Engineer: A histidine flanked by cysteines marks the site on our target, an HMA domain-containing protein from Alphaproteobacteria.

The target sequence is MTTSARETIEFKIEGMDCAHCVSTIEKAVGALSGVEAVKVSLTDNSAIVRLDPSQISQDAVFEAVEDAGYDVPR

The starting minibinder, 78 residues long, is NLIKINKRQYKILKKIMRKIIKKILKIIKKILYKIFKYLGGGSPEEIQERVNYMVHIMRMMMMRRMHMMLEEMMRKAN

A model of the two together, with the target as the first chain:
């Protein structure tokens, strides 16, 4: 009965100025263990990520975005 | 010849270098827009799209170079 509690996080991303930026971020975040889904919106300058908090924290998601060269304001 | 660094120094330096790269890319973006407008023409939107793509490539290259350098600095002696 270990239930994988899924969390959905939404956060802003600065520095996205092209469609290629979206693909880069989705690949970087989607490769993380514990991330089930990622959707990046260029028009909203934001991302929605569904994750398993037992595997990954939101901070690890933010770090992956920043490692790709974009900012996650806090 | 790189300076060896610990994990705390790695995180601090990475944050600093990300900020520097961001500032450099902002400047490059403005310069490229002027260059592409002068050389090519097209609508402002088309010019900006070409600039944004070039900046995207440069961002990826600079971030990759930064990560490689920082990881080398953290590498322990055998």
């Amino acid at each position: 009965m270990t239930t994988s509690a899924r969390e959905t996080i939404e956060f802003k991303i600065e520095g996205m100025d092209c469609a290629h930026c979206v693909s880069t971020i989705e690949k970087a975040v989607g490769a993380l263990s514990g991330v089930e889904a990622v959707k990046v919106s260029l028009t909203d300058n934001s991302a929605i990520v569904r994750l398993d908090p037992s595997q990954i924290s939101q901070d690890a998601v933010f770090e992956a975005v920043e490692d790709a060269g974009y900012d996650v304001p806090r | 010849n790189l300076i060896k660094i610990n994990k705390r120094q790695y995180k601090i330096l990475k944050k600093i270098m990300r900020k520097i790269i961001k500032k450099i890319l902002k400047i490059i973006k403005k310069i490229l827009y002027k260059i592409f407008k002068y050389l090519g023409g097209g609508s402002p939107e088309e010019i900006q799209e070409r600039v944004n793509y070039m900046v995207h490539i440069m961002r990826m290259m600079m971030m990759r170079r930064m990560h490689m350098m920082l990881e080398e600095m953290m590498r322990k002696a055998n």

How do they meet?

Analyst: All structures and binding effects here are computed predictions, not laboratory measurements. On the binder's first helix, K14, R18, K22 and K29 form salt bridges with acidic target residues. Its second helix lies against target D17, C18, H20 and the stretch from D67 to Y70. This design is our reference until another beats it.

Engineer: Tag the design with binder mutations R18→N, N52→Q and M63→L: better, worse or tie?

Analyst: Predicted far worse, with no reliable placement. Binder R18 originally bridges to target E63, E66 and D67, N52 hydrogen-bonds to the target's D17 backbone, and M63 rests on target D67 and G69. Losing arginine's charge may matter, but the mutations cannot be separated.

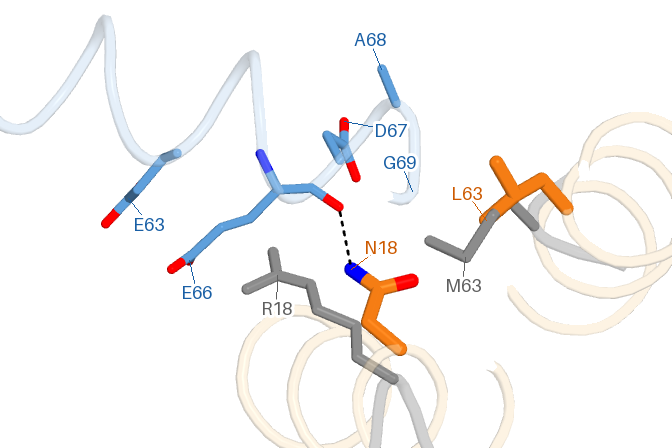
Binder M63→L and R18→N near target E63, E66, D67 and G69, with old side chains gray, new ones orange and target residues blue. Dashes in these pictures mark polar contacts in a single prediction; only those that persist from model to model count as bonds in the text.

Engineer: Suppose R59→S enters the binder. What happens to binding?

Analyst: It is predicted to weaken sharply. R59 lies against target G69 and Y70, hydrogen-bonding to Y70 and the G15 backbone. Serine is probably too short to span those loops, and no dependable complex emerges.

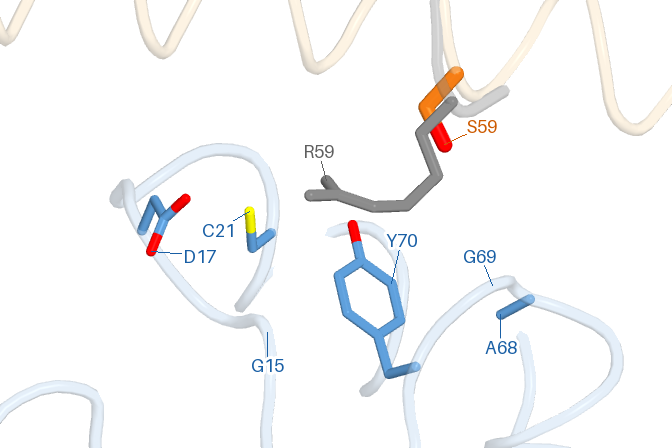
Binder R59→S beside target G15, G69 and Y70.

Engineer: If K22→F, M60→Q and M63→Y are the only differences, does binding stay the same?

Analyst: No, predicted binding increases, and this becomes the reference. Binder position 22 trades salt bridges with target E14 and D71 for ring packing across E14, G15, Y70 and D71. Binder Y63 covers target A68 and G69 instead of D67 and G69, while position 60 remains peripheral. The rings plausibly suit the exposed backbone around these glycines, though no single mutation can yet take credit.

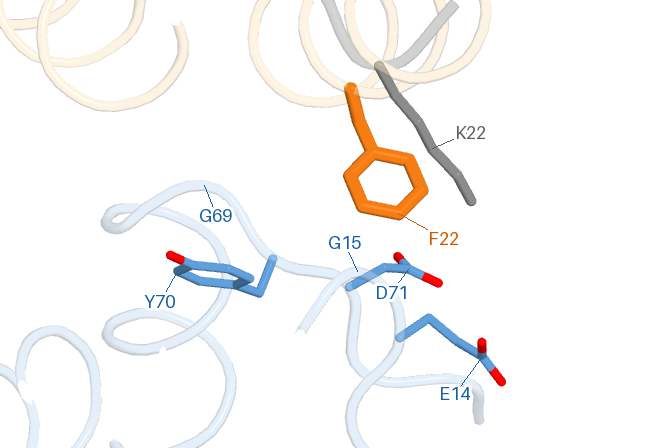
Binder K22→F beside target E14, G15, Y70 and D71.

Engineer: Where does the design with R18→A, F22→Y and Y63→T stand?

Analyst: Far behind the reference in the predictions, with its placement uncertain. Alanine cannot keep R18's salt bridges, threonine removes the ring over target A68 and G69, and tyrosine adds a hydroxyl where binder F22 packs. Any could contribute.

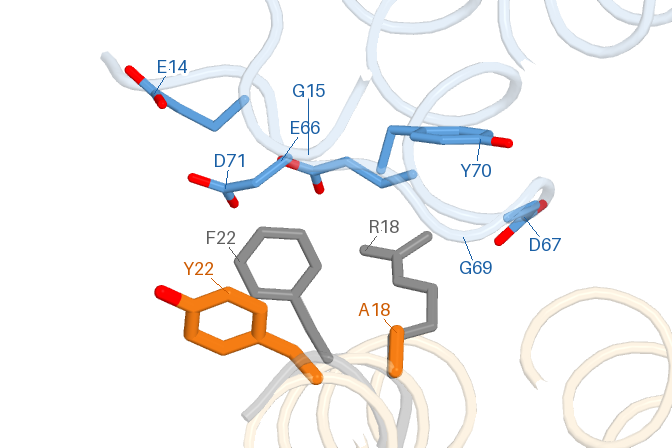
Binder F22→Y and R18→A, laid onto the earlier design's pose, near target E14, E66, D67 and D71.

Engineer: Better, worse or tie for K15→R, Y53→N and Y63→F?

Analyst: Far worse, as modelled. Binder R15 gains a salt bridge to target E63, which lysine only grazes, but N53 gives up tyrosine's packing on target H20. Binder F63 shifts from target A68 to D67, and F22 leaves target E14 and G15. The disturbed packing may outweigh the new bridge.

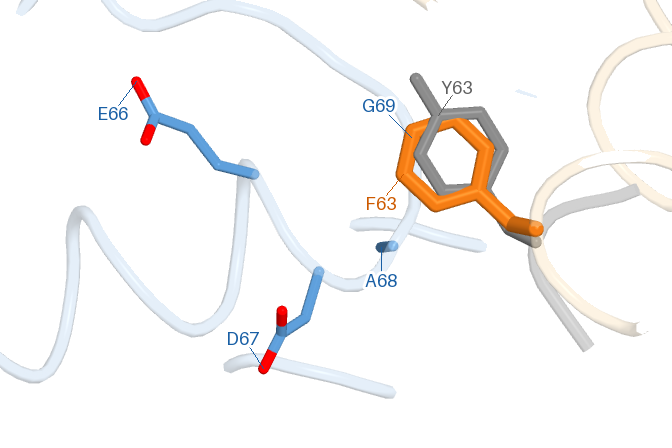
Binder Y63→F beside target D67, A68 and G69.

Engineer: Suppose F22→K is introduced alone. What follows?

Analyst: Binding is expected to weaken. Lysine bridges to target D71 but abandons the ring's contacts with E14, G15 and Y70, and binder R59 loses its bond to target G15. This isolates a benefit from F22, apparently its broader coverage of the loops.

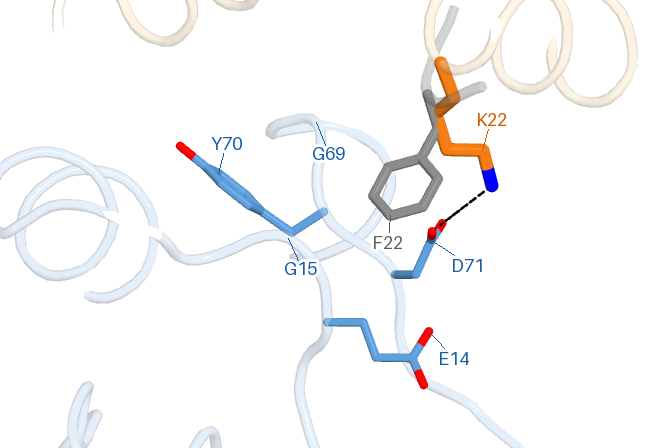
Binder F22→K near target E14, G15, Y70 and D71.

Engineer: With H56→Y as the only difference, is binding unchanged?

Analyst: No, computed binding increases, and Y56 joins the reference. It keeps histidine's packing on target C18 and H20, adds C21 and hydrogen-bonds to T24. The longer, hydroxyl-tipped side chain seems to reach further along the target helix.

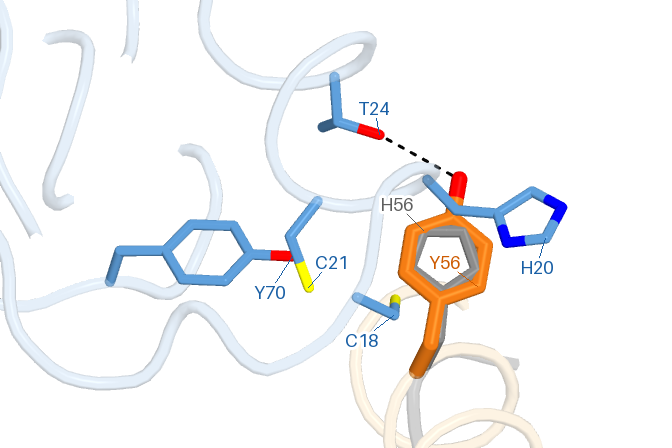
Binder H56→Y beside target C18, H20, C21 and T24.

Engineer: Where does Y63→W place the design?

Analyst: Far behind the reference, by prediction. Tryptophan retains target A68 and G69 and adds packing and a backbone hydrogen bond at D67. However, binder R18 loses its bridges to target E63 and D67. The bulkier ring may gain local contact at the other helix's expense.

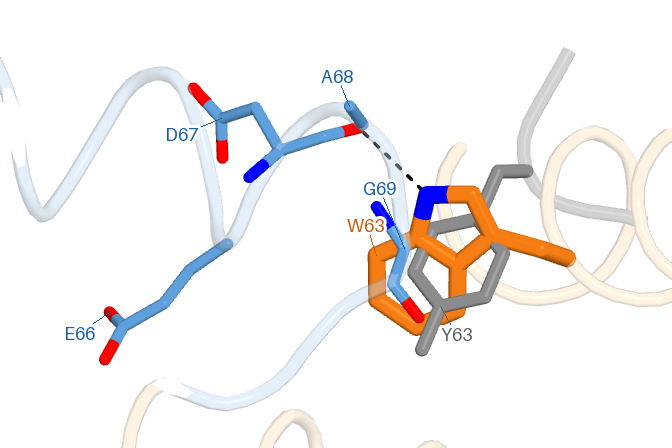
Binder Y63→W beside target D67, A68 and G69.

Engineer: Tag R59→T as better, worse or tie.

Analyst: Predicted much worse. Threonine still touches target G69 but loses arginine's packing on Y70 and its bonds to the G15 and G69 backbones. As with serine, insufficient reach is the likely cause.

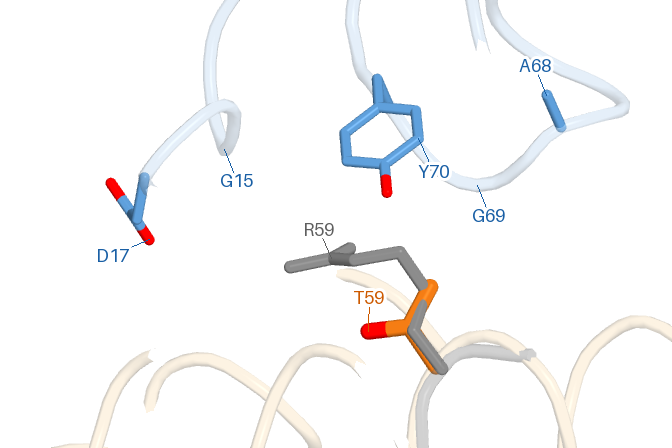
Binder R59→T near target G15, G69 and Y70.

Engineer: Suppose R18→Y, F22→N and Y56→S arrive together. What happens?

Analyst: Modelled binding falls steeply, leaving no trustworthy arrangement. The mutations remove the charge facing the target's acidic helix, the ring across its loops and the ring beside its cysteines. Their individual shares are unknown.

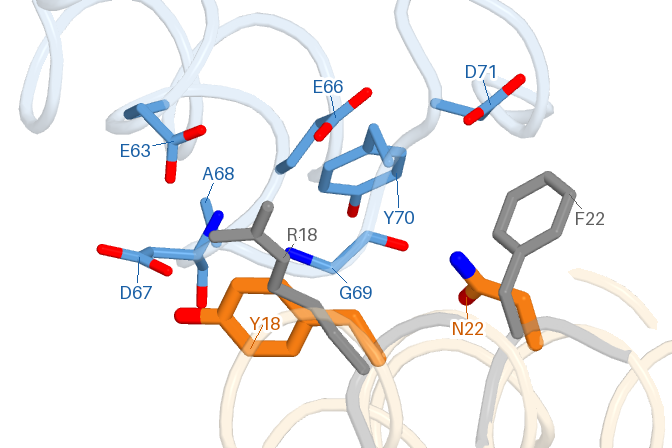
Binder R18→Y and F22→N, laid onto the earlier design's pose, near target E63, E66, D67 and D71.

Engineer: Does binding hold steady with Y56→I, R59→V and Y63→D?

Analyst: No, it is predicted to drop greatly, and the docking is unresolved. Isoleucine and valine side chains cannot supply the old hydrogen bonds to target T24, G15 and G69. Aspartate replaces the ring on target A68 and G69 with a charge that nearby acids may repel.

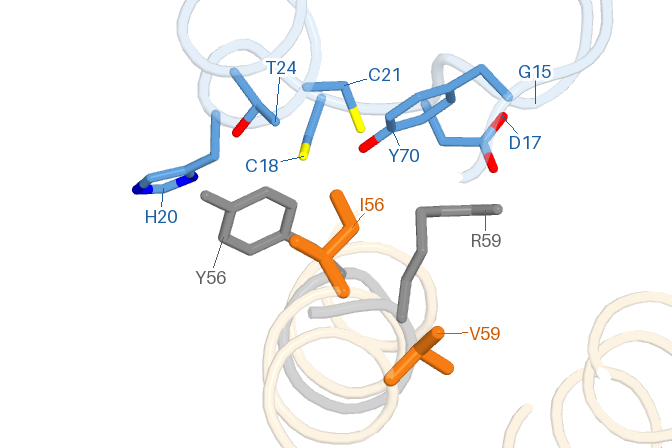
Binder R59→V and Y56→I, laid onto the earlier design's pose, near target G15, H20, T24 and Y70.

Engineer: Where do F22→K, Y63→M and H67→M leave the design?

Analyst: Far behind the reference, as computed. Binder K22 keeps only target D71 from the ring's contacts, and M63 swaps target A68 for D67. Binder M67 merely brushes target D67, whose backbone the histidine hydrogen-bonds to. These losses may add up.

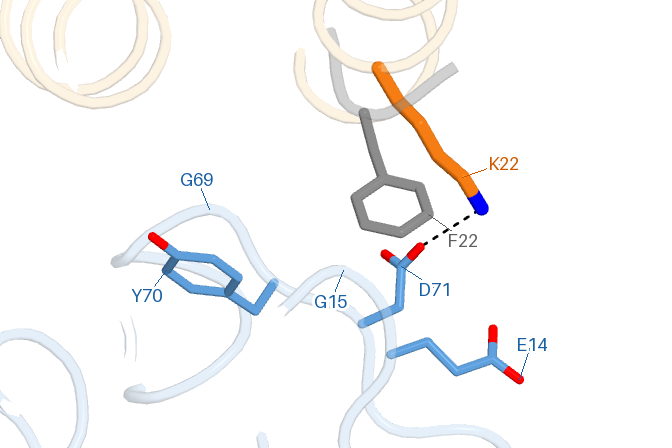
Binder F22→K beside target E14, G15, Y70 and D71.

Engineer: Is K15→E better, worse or a tie?

Analyst: Worse, in the prediction. Lysine only skims target E63, and glutamate makes no lasting contact. Binder K14 even gains a bridge to target E63, so contacts do not explain the decline. Longer-range repulsion from the acidic surface might.

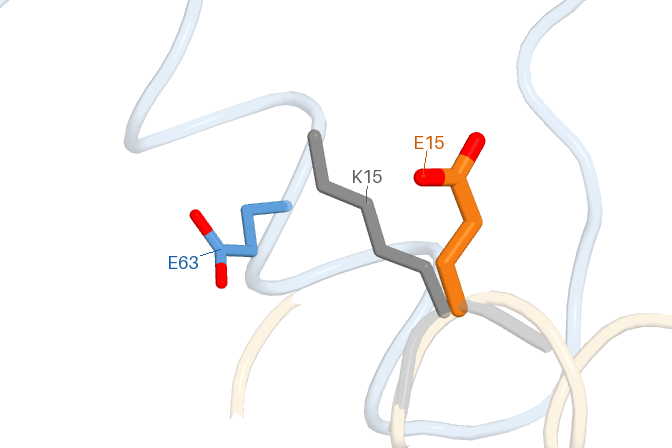
Binder K15→E near target E63.

Engineer: Suppose the mutation is R18→K. How does binding respond?

Analyst: It is expected to weaken greatly, with no convincing bound position. The charge is retained, so arginine's longer reach and flat, branched tip probably matter for engaging target E63, E66 and D67 together.

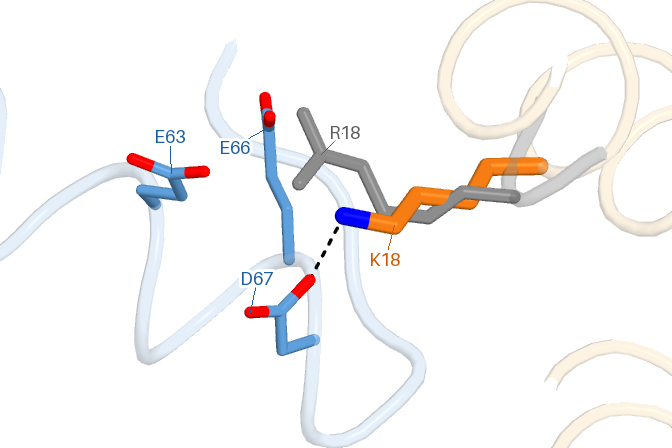
Binder R18→K beside target E63, E66 and D67.

Engineer: If only Y56→H, Y63→M and H67→R differ, does binding remain the same?

Analyst: No, modelled binding decreases sharply. Binder H56 bonds to target Y70 but gives up C21 and T24, while binder M63 loses target A68. Binder R67 keeps the backbone bond to target D67 without histidine's packing. Reduced packing is a plausible shared cause.

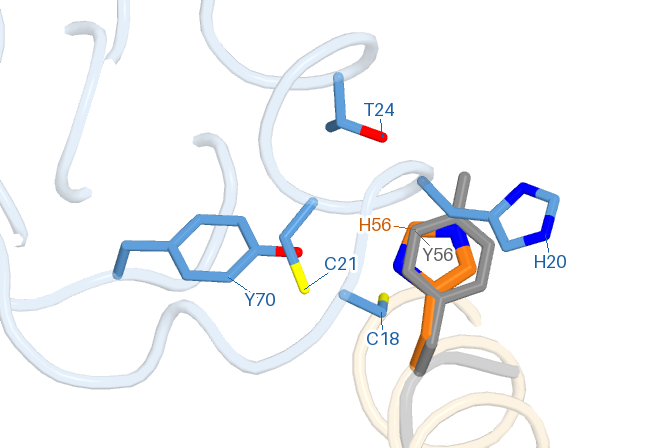
Binder Y56→H near target C18, H20, C21, T24 and Y70.

Engineer: Where does H67→N stand?

Analyst: Predicted far behind the reference. Asparagine hardly reaches target D67, losing histidine's packing and backbone bond. Binder K14 also stops packing on target D67, and binder Y63 on target A68, suggesting that histidine helps seat this whole region.

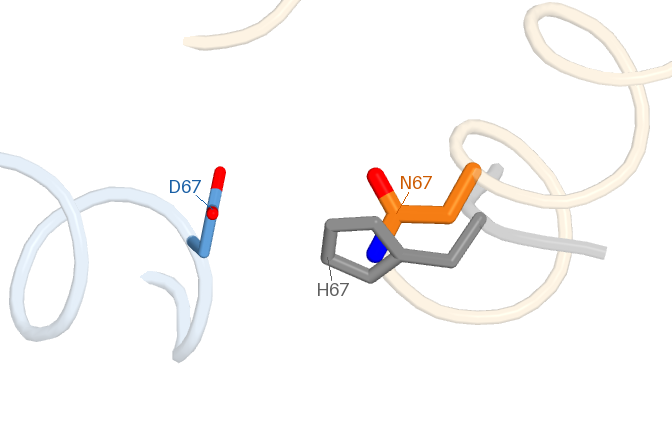
Binder H67→N beside target D67.

Engineer: Which design is best overall?

Analyst: The one carrying K22→F, H56→Y, M60→Q and M63→Y. It is predicted to bind far better than the start, with a confidently modelled interface.

Its sequence is NLIKINKRQYKILKKIMRKIIFKILKIIKKILYKIFKYLGGGSPEEIQERVNYMVYIMRQMMYRRMHMMLEEMMRKAN

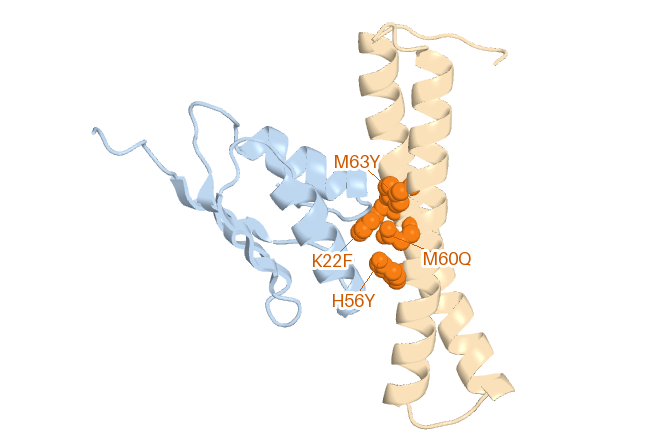
The final complex, with the target pale blue, the binder pale orange and side chains that differ from the start as orange spheres.

Engineer: What does this target want from a binder?

Analyst: The predictions favor arginine at binder position 18 against the target's acidic helix, and another at 59 reaching the backbones of target G15 and G69. They favor rings around these: F22 across the target's loops, Y56 by its cysteines and T24, Y63 over its A68 and G69, and H67 against its D67. Binder K14, K29, N52 and Y53 complete the interface, though none is varied alone, and Q60 has no demonstrated benefit of its own.

They disfavor short side chains at binder position 59, lysine at 18 or 22, tryptophan at 63, asparagine at 67 and glutamate at 15. Positive charge appears to suit this acidic target, provided each side chain also has the reach and shape to fit its patch.